The target was an RloB domain-containing protein from Eubacteriales, possibly a single domain of the full protein. Its binding site combined an exposed strand edge with hydrophobic helix surfaces, bordered by polar loops.

Target sequence: MAYQNIWVFFDKDDFKDFDEAIRLGKEKGYKIAWSNQSFEYWLYLHFNYADTALHRDDWCEKLNEIFKQYNLGNGTYHKNCEEIFNLVNQYDGVNTAIKNAKRRMDGFREGKDVPSEYDPGTTVYRLVKELIGYLEE

Starting minibinder, 71 residues: MSKRQKEGFKFLYKELHKFSNEPKDVKRAEKMKKDKNGIVIVIIEKDKKGNVLITVQLGNEKPKKLFDPKQ

The two are predicted to dock like this:
Amino acid sequence: MAYQNIWVFFDKDDFKDFDEAIRLGKEKGYKIAWSNQSFEYWLYLHFNYADTALHRDDWCEKLNEIFKQYNLGNGTYHKNCEEIFNLVNQYDGVNTAIKNAKRRMDGFREGKDVPSEYDPGTTVYRLVKELIGYLEE
Amino acid sequence: MSKRQKEGFKFLYKELHKFSNEPKDVKRAEKMKKDKNGIVIVIIEKDKKGNVLITVQLGNEKPKKLFDPKQ
């Protein structure tokens, strides 16, 4: 029997309709991989844990500091990098990111908390964890 | 993680990262209503034989296979 599961991705950044897009996606039966304030928060979690609300530019700067410290990407984080997975997964960073994101999101109450107001936060780990589960089987 | 698995995640992260850099004037809710342009869709399917197929669709672009059990 066929089985299908559909995910859509959104990050908050400066978009005012973030919550409406997530709500509509759920109404269509999709699972939502969202990241607030930005996708860079999810990338940051591959290296460190954080629960401080920061602007997207601050997350980019923290990633740049990490890339310099570990000599990744020639010491610079670039927003348009095709190798981004390899760079953040140098030391099994994907599993670290899943642990960190789960720790942050354990306080998120579905149906009560508002994604745009849960800053920082990300559900991208749920998509990644599901994919790893299927690839390991 | 296998080489093919790593290439699949490399592709996924690249597309999510690229999508996150889209212009700020794009309304996400309108795209969700139309189920088109500027959203990243990941489709996970299990066929009748139990094989898992994972595809990524970038708006109206042709779906690309992230993982195919046939190679």
């Amino acid at each position: 029997m066929a089985y299908q599961n559909i995910w859509v991705f959104f990050d908050k950044d400066d978009f005012k309709d973030f919550d409406e897009a997530i709500r509509l996606g759920k109404e269509k039966g999709y699972k939502i991989a969202w990241s607030n304030q930005s996708f860079e928060y999810w990338l940051y979690l591959h290296f460190n844990y954080a629960d401080t609300a920061l602007h997207r530019d601050d997350w980019c700067e923290k990633l740049n500091e990490i890339f310099k410290q570990y000599n990744l990407g020639n010491g610079t984080y670039h927003k348009n990098c095709e190798e981004i997975f390899n760079l953040v997964n140098q030391y099994d960073g994907v599993n670290t990111a899943i642990k960190n994101a789960k720790r942050r999101m354990d306080g998120f109450r579905e149906g009560k908390d508002v994604p745009s107001e849960y800053d920082p936060g990300t559900t991208v780990y749920r998509l990644v964890k599901e994919l790893i589960g299927y690839l390991e089987e | 993680m296998s080489k093919r698995q790593k290439e699949g995640f490399k592709f996924l992260y690249k597309e999510l990262h690229k999508f996150s850099n889209e212009p700020k004037d794009v309304k996400r809710a309108e795209k969700m209503k139309k189920d088109k342009n500027g959203i990243v869709i990941v489709i996970i399917e299990k066929d009748k034989k139990g094989n898992v197929l994972i595809t990524v669709q970038l708006g109206n672009e042709k779906p690309k296979k992230l993982f195919d059990p046939k190679q």

The binder's first strand paired with target N5, W7 and F9. Its first helix lay against target F39, F85 and L131, and its second against target A21 and L24. All structures here were computed rather than measured, so every effect on binding is a prediction. Each round compared a variant with the parent, the best design up to that point.

## Round 1: L12H

Binder L12, in the first helix, rested against target L131. Under L12H, the predicted interface became far weaker, and the parent was kept. The variant had no reliable pose, so its contacts could not be read, but a polar imidazole probably suited this hydrophobic surface poorly.

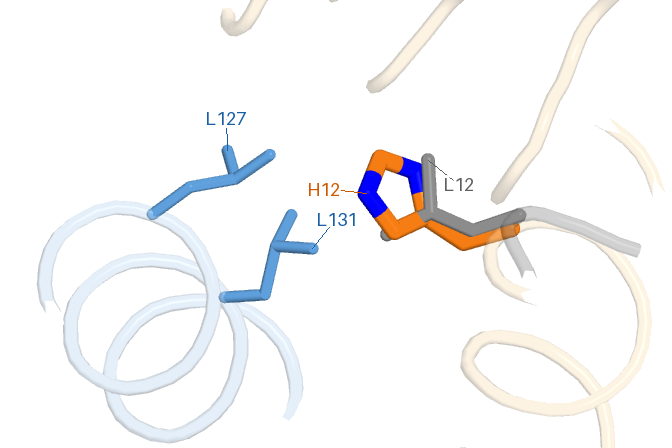
L12H is shown near target L127 and L131, with the old side chain gray, the new one orange and target residues blue. Throughout, dashed lines are the polar contacts of just the one model drawn; the discussion ignores those that don't recur across predictions.

## Round 2: F9Y

Binder F9, in the same helix, sat among target F85, V128, L131 and I132. Introducing F9Y left predicted affinity essentially unchanged, and it was not retained. Tyrosine kept those neighbors and added target V94, suggesting that its hydroxyl was tolerated without being useful.

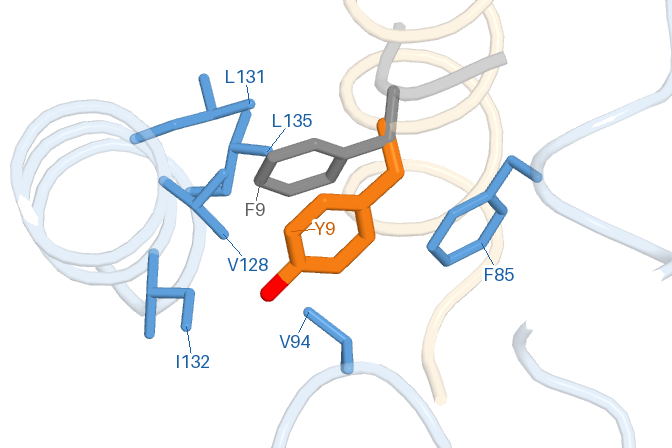
F9Y is shown among target F85, V94, V128, L131 and I132.

## Round 3: E45F

Binder E45, on the first strand, lay against target Q4. With the parent as the baseline, E45F kept computed affinity about level and was set aside. The ring only grazed target Y134, and binder I43 lost contact with target Q4. The added hydrophobic surface apparently found little to cover.

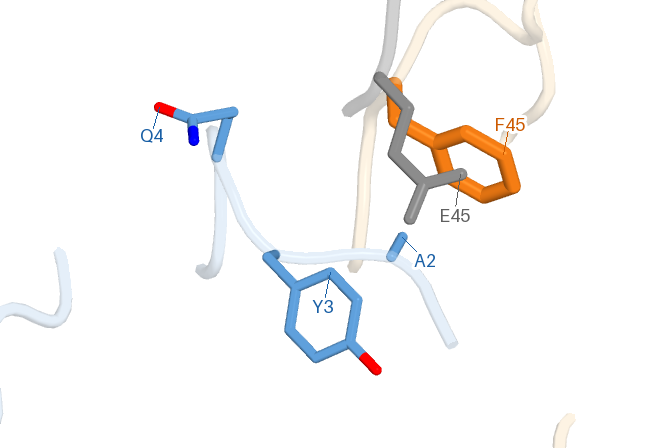
E45F is shown beside target A2, Y3 and Q4.

## Round 4: V52Y

Binder V52, on the second strand, scarcely reached target Y134. For V52Y, binding was expected to hold, and valine stayed. Tyrosine packed against target Y134 and binder I54 reached target L135, but binder N21 lost its hydrogen bond to target R56, perhaps offsetting those gains.

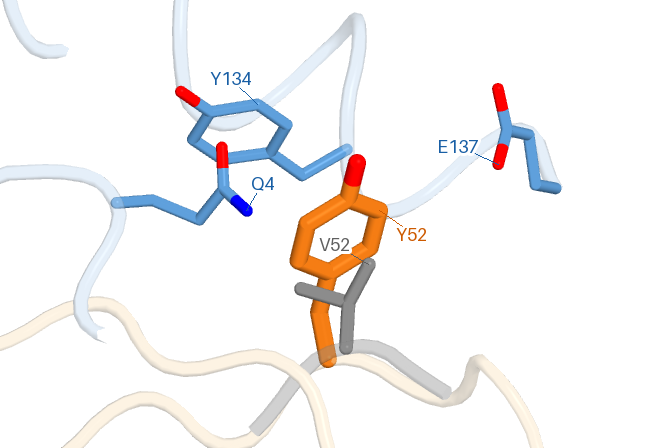
V52Y is shown with target Q4, Y134 and E137.

## Round 5: M1K+Y13W

Binder M1 touched target F85, while Y13, in the first helix, hydrogen-bonded to target W42 and H46 and also contacted L43, F85 and V88. Under M1K+Y13W, the modelled interface became neither stronger nor weaker, so the parent stood. K1 found no stable partner. W13 kept the bond to target H46 and reached V94 and V128 but lost the bond to W42, possibly an even exchange.

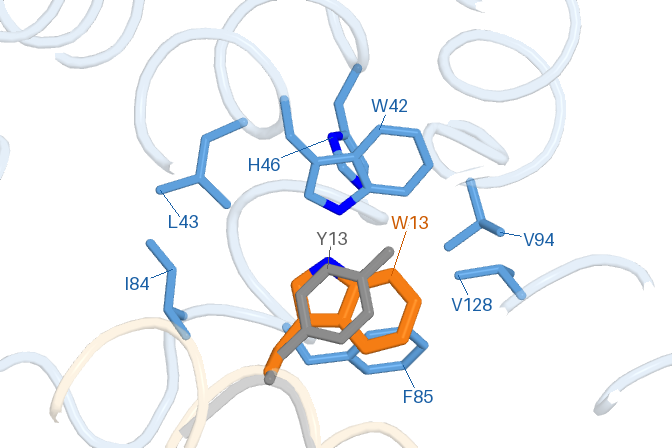
Y13W is shown among target W42, H46, F85, V94 and V128.

## Round 6: S20K+P23N

Binder S20, late in the first helix, touched target F39 and bonded through its backbone to target R56; loop residue P23 had no lasting contact. Introducing S20K+P23N left predicted affinity about the same, and neither was kept. K20 formed salt bridges with target D11 and E40, while N23 brushed target F15. Losses elsewhere, including the bond from binder N21 to target R56, may have cancelled any benefit.

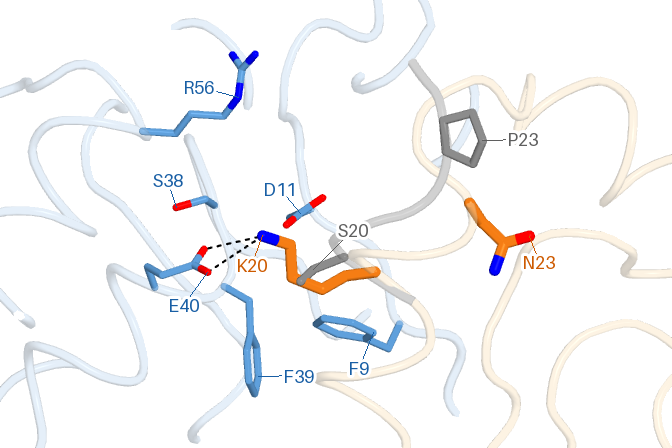
S20K+P23N is shown with target D11, F39, E40 and R56.

## Round 7: R28K

Binder loop residue R28 leaned on target F10 and F15. Relative to the parent, R28K kept computed affinity near baseline and was not adopted. Lysine merely skimmed target F15, which suggested that the arginine's packing had contributed little.

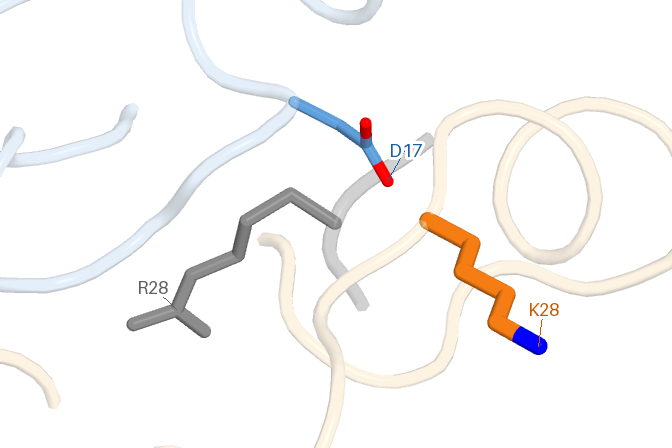
R28K is shown near target D17, with the old binder laid onto the new pose.

## Round 8: L12Y+H17Y

Binder L12 contacted target L131. Farther along the helix, H17 nestled among target F39, Y77, K79 and I84, hydrogen-bonding to Y77 and the K79 backbone. For L12Y+H17Y, binding was expected to fall, and the parent remained. No dependable pose emerged. Either tyrosine might have crowded its site, but their effects could not be separated.

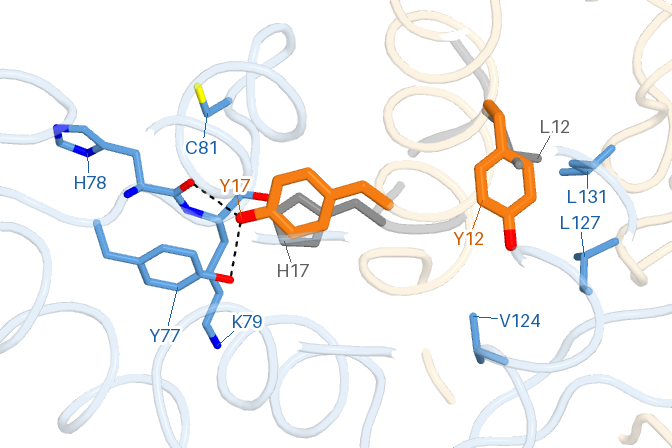
L12Y+H17Y is shown with target Y77, K79, L127 and L131.

## Round 9: F9L

Binder F9 occupied the hydrophobic patch formed by target F85, V128, L131 and I132. Under F9L, the predicted interface became stronger, and this variant became the parent. Leucine kept those contacts and added target V94. Binder Q5 gained a hydrogen bond to the target I132 backbone and binder Y13 reached target V128, although M1 left target F85. Since tyrosine had also reached V94 without benefit, the likelier explanation was that a smaller, branched side chain let the helix settle better.

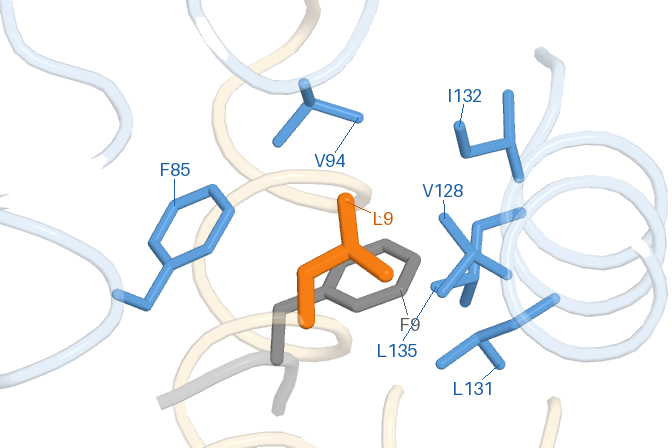
F9L is shown among target F85, V94, V128, L131 and I132.

## Round 10: Y13F+K33F

Binder Y13 hydrogen-bonded to target W42 and H46, while K33, in the second helix, touched target L24 and formed a salt bridge with E20. Introducing Y13F+K33F left predicted affinity roughly unchanged, and the pair was dropped. F13 kept most of the packing without the hydrogen bonds. The pose shifted, with F33 against target L135, making either substitution hard to judge alone.

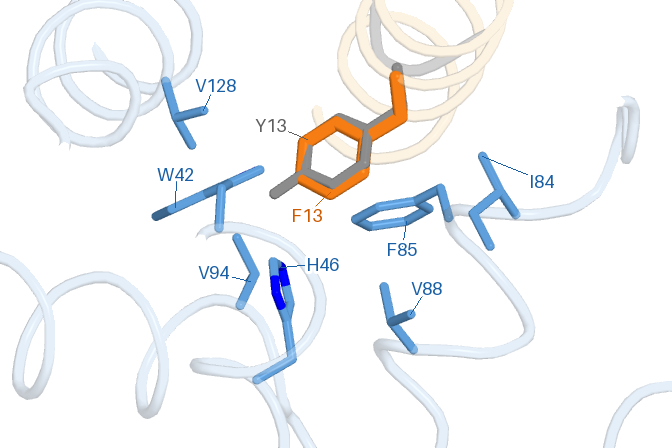
Y13F is shown among target W42, H46, F85, V88 and V128.

## Round 11: I44R

Binder I44, on the first strand, packed against target L131 and Y134. Compared with the parent, I44R lowered computed affinity and was rejected. Arginine made only glancing contact with target Y3 and Y134, and binder R28 lost its hold on target F10, F15 and D17. Despite new backbone bonds elsewhere, trading hydrophobic packing for a charge was probably costly.

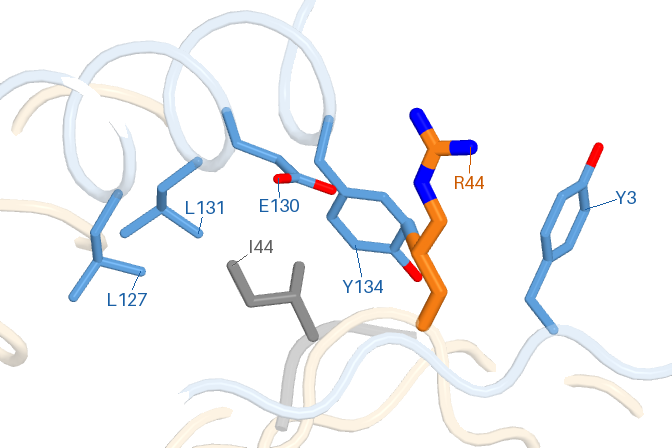
I44R is shown with target Y3, E130, L131 and Y134.

## Round 12: G8F

Binder G8, in the first helix, lay just within reach of target L131 and L135. For G8F, binding was expected to hold, and glycine was retained. The ring covered both leucines, but binder L9 lost target V128 and L131. The extra bulk seemed to redistribute packing without improving it.

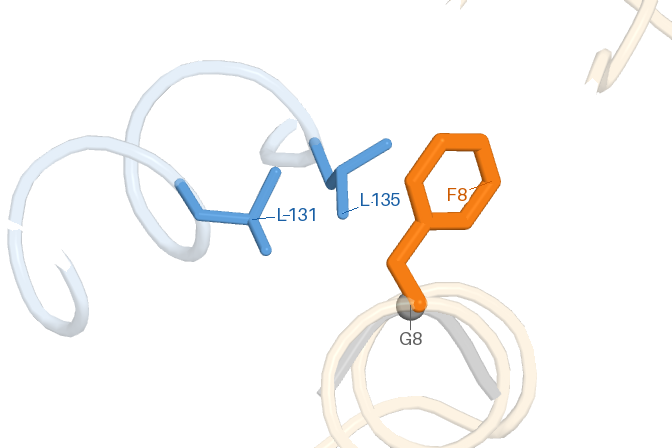
G8F is shown beside target L131 and L135.

## Round 13: L12W+N21A

Binder L12 sat against target L127 and L131, and N21, at the helix end, touched target K79. Under L12W+N21A, the modelled interface became far weaker, so the parent was kept. The pose moved, W12 retained only target L131, and A21 had no steady partner. Crowding by tryptophan would fit the earlier results at position 12, although N21A may have contributed.

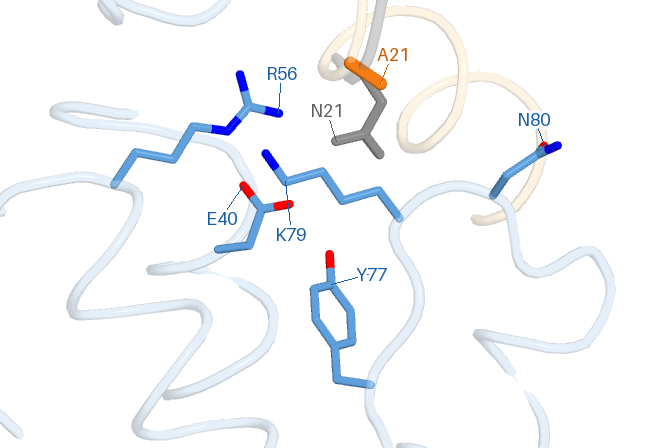
N21A is shown near target E40, R56 and K79.

## Round 14: V40A

Binder V40, on the first strand, made a backbone hydrogen bond with target F9 and packed against it. Introducing V40A increased predicted affinity, giving a new parent. Alanine preserved both interactions, and binder S20 gained hydrogen bonds to target D11 and R56. Although valine generally favors strands, a smaller side chain here may have let the binder seat more closely.

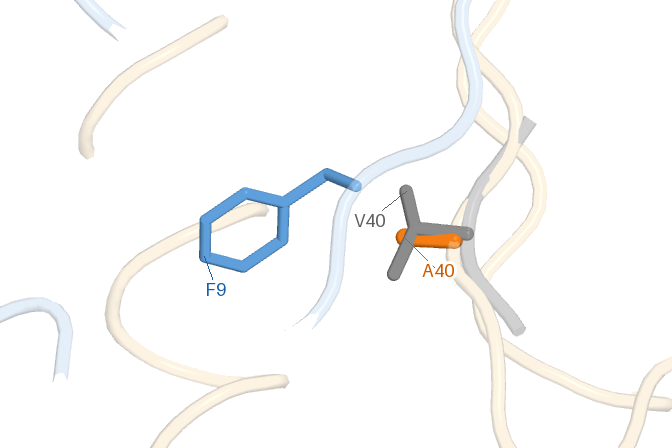
V40A is shown beside target F9.

## Round 15: V26I

Binder loop residue V26 rested on target F15. Against the parent, V26I kept computed affinity near baseline and was not carried forward. Isoleucine touched F15 only lightly, suggesting that this contact mattered little.

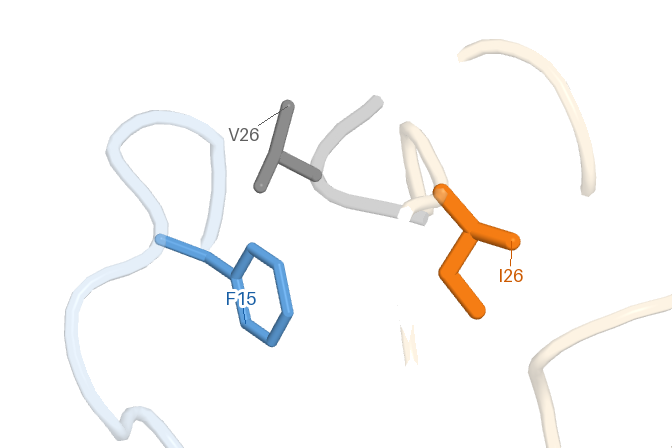
V26I is shown beside target F15.

## Round 16: K10L

Binder K10, in the first helix, formed a salt bridge with target E83 and lay against F85. For K10L, binding was expected to hold, and lysine stayed. Leucine packed against both target residues, perhaps compensating for the lost charge pair, while binder L9 withdrew from target V94 and L131.

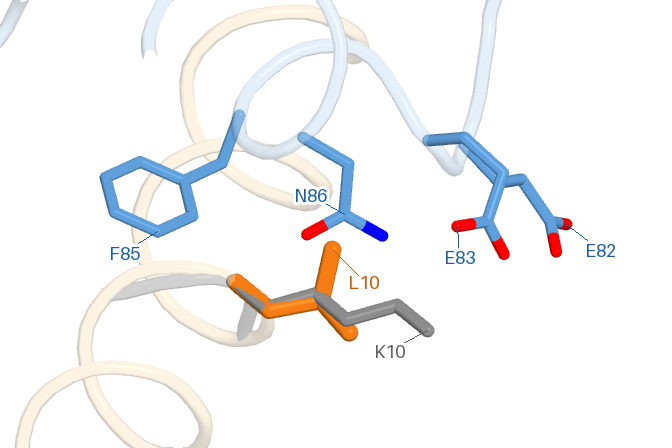
K10L is shown with target E82, E83, F85 and N86.

## Round 17: Y13T+D68V

Binder Y13 bonded to target W42 and H46 amid hydrophobic neighbors, while D68, on the third strand, touched target L135. Under Y13T+D68V, the predicted interface became stronger, and both substitutions entered the parent. T13 contacted target F39 and F85, and V68 stayed on target L135. Binder N21 gained a hydrogen bond to target E40, and binder V52 packed against target Y134. Valine plausibly suited a leucine neighbor better than a carboxylate had, but this round alone could not assign credit.

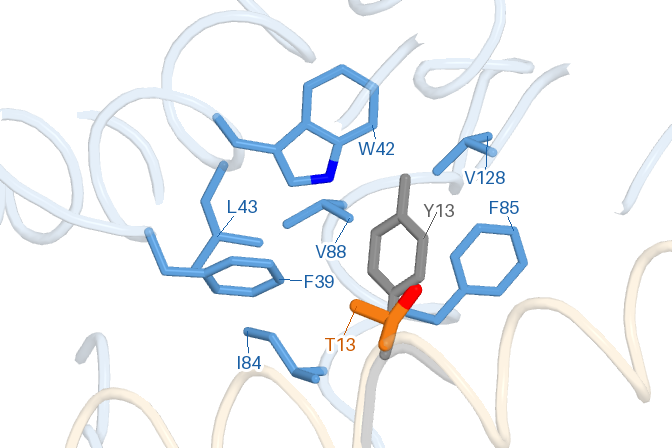
Y13T is shown among target F39, W42, L43 and F85.

## Round 18: T13Y

Binder T13 touched target F39 and F85. Introducing T13Y, with V68 still present, left predicted affinity about the same, so threonine stayed. Tyrosine recovered its hydrogen bonds to target W42 and H46 without a net advantage. This pointed to D68V as the likelier source of the preceding gain.

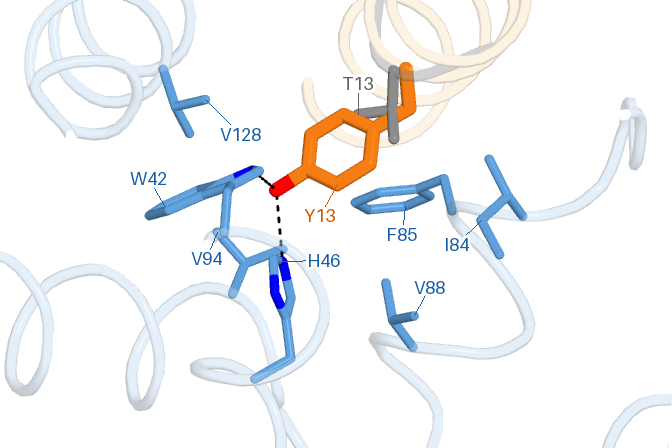
T13Y is shown among target W42, H46, F85 and V88.

## Round 19: K33F

In this parent, binder K33 contacted only target L24. From that baseline, K33F raised computed affinity and was adopted. The ring settled among target V8, A21, L24, G25, K28 and Y30, probably burying nonpolar surface that lysine had left open. In round 10, with Y13F and a different parent, F33 had lain elsewhere, so its benefit appeared to depend on reaching this pocket.

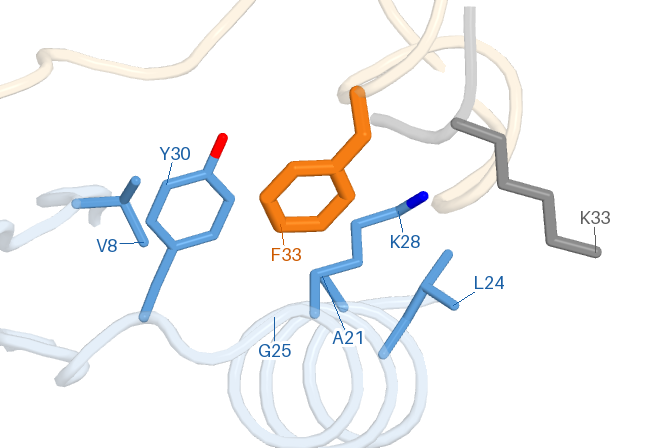
K33F is shown among target V8, A21, L24, G25, K28 and Y30.

## The resulting design

The best design carried F9L+Y13T+K33F+V40A+D68V. Its predicted binding was far better than that of the start, and its interface was modelled with confidence.

Final sequence: MSKRQKEGLKFLTKELHKFSNEPKDVKRAEKMFKDKNGIAIVIIEKDKKGNVLITVQLGNEKPKKLFVPKQ

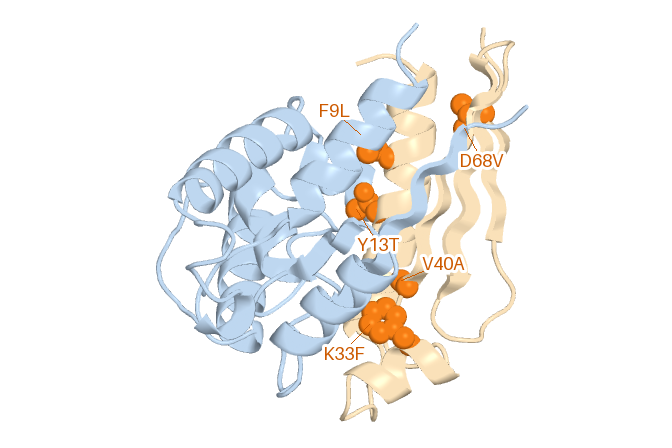
The final complex is shown with the target pale blue, the binder pale orange and side chains that differ from the start as orange spheres.

The predictions favored a binder that paired with the target's strand edge and supported that pairing with well-sized hydrophobic side chains. Binder positions 40, 42 and 44 supplied backbone bonds to target F9, W7 and N5, with small alanine preferred at 40 and isoleucine at 44 covering target L131 and Y134. Leucine suited binder positions 9 and 12, facing the surface around target F85, L127 and I132. An aromatic ring at binder 33 filled the pocket beside target L24, and a nonpolar residue at 68 probably suited target L135.

Binder H17, S20 and N21 provided hydrogen bonds around target D11, R56, Y77 and K79, although none was varied alone. Position 13 accepted threonine or tyrosine about equally. The predictions gave no reward for added bulk at binder positions 8, 26, 45 or 52. They argued against arginine at 44, histidine at 12 and, less certainly because those substitutions came in pairs, large aromatic side chains at 12.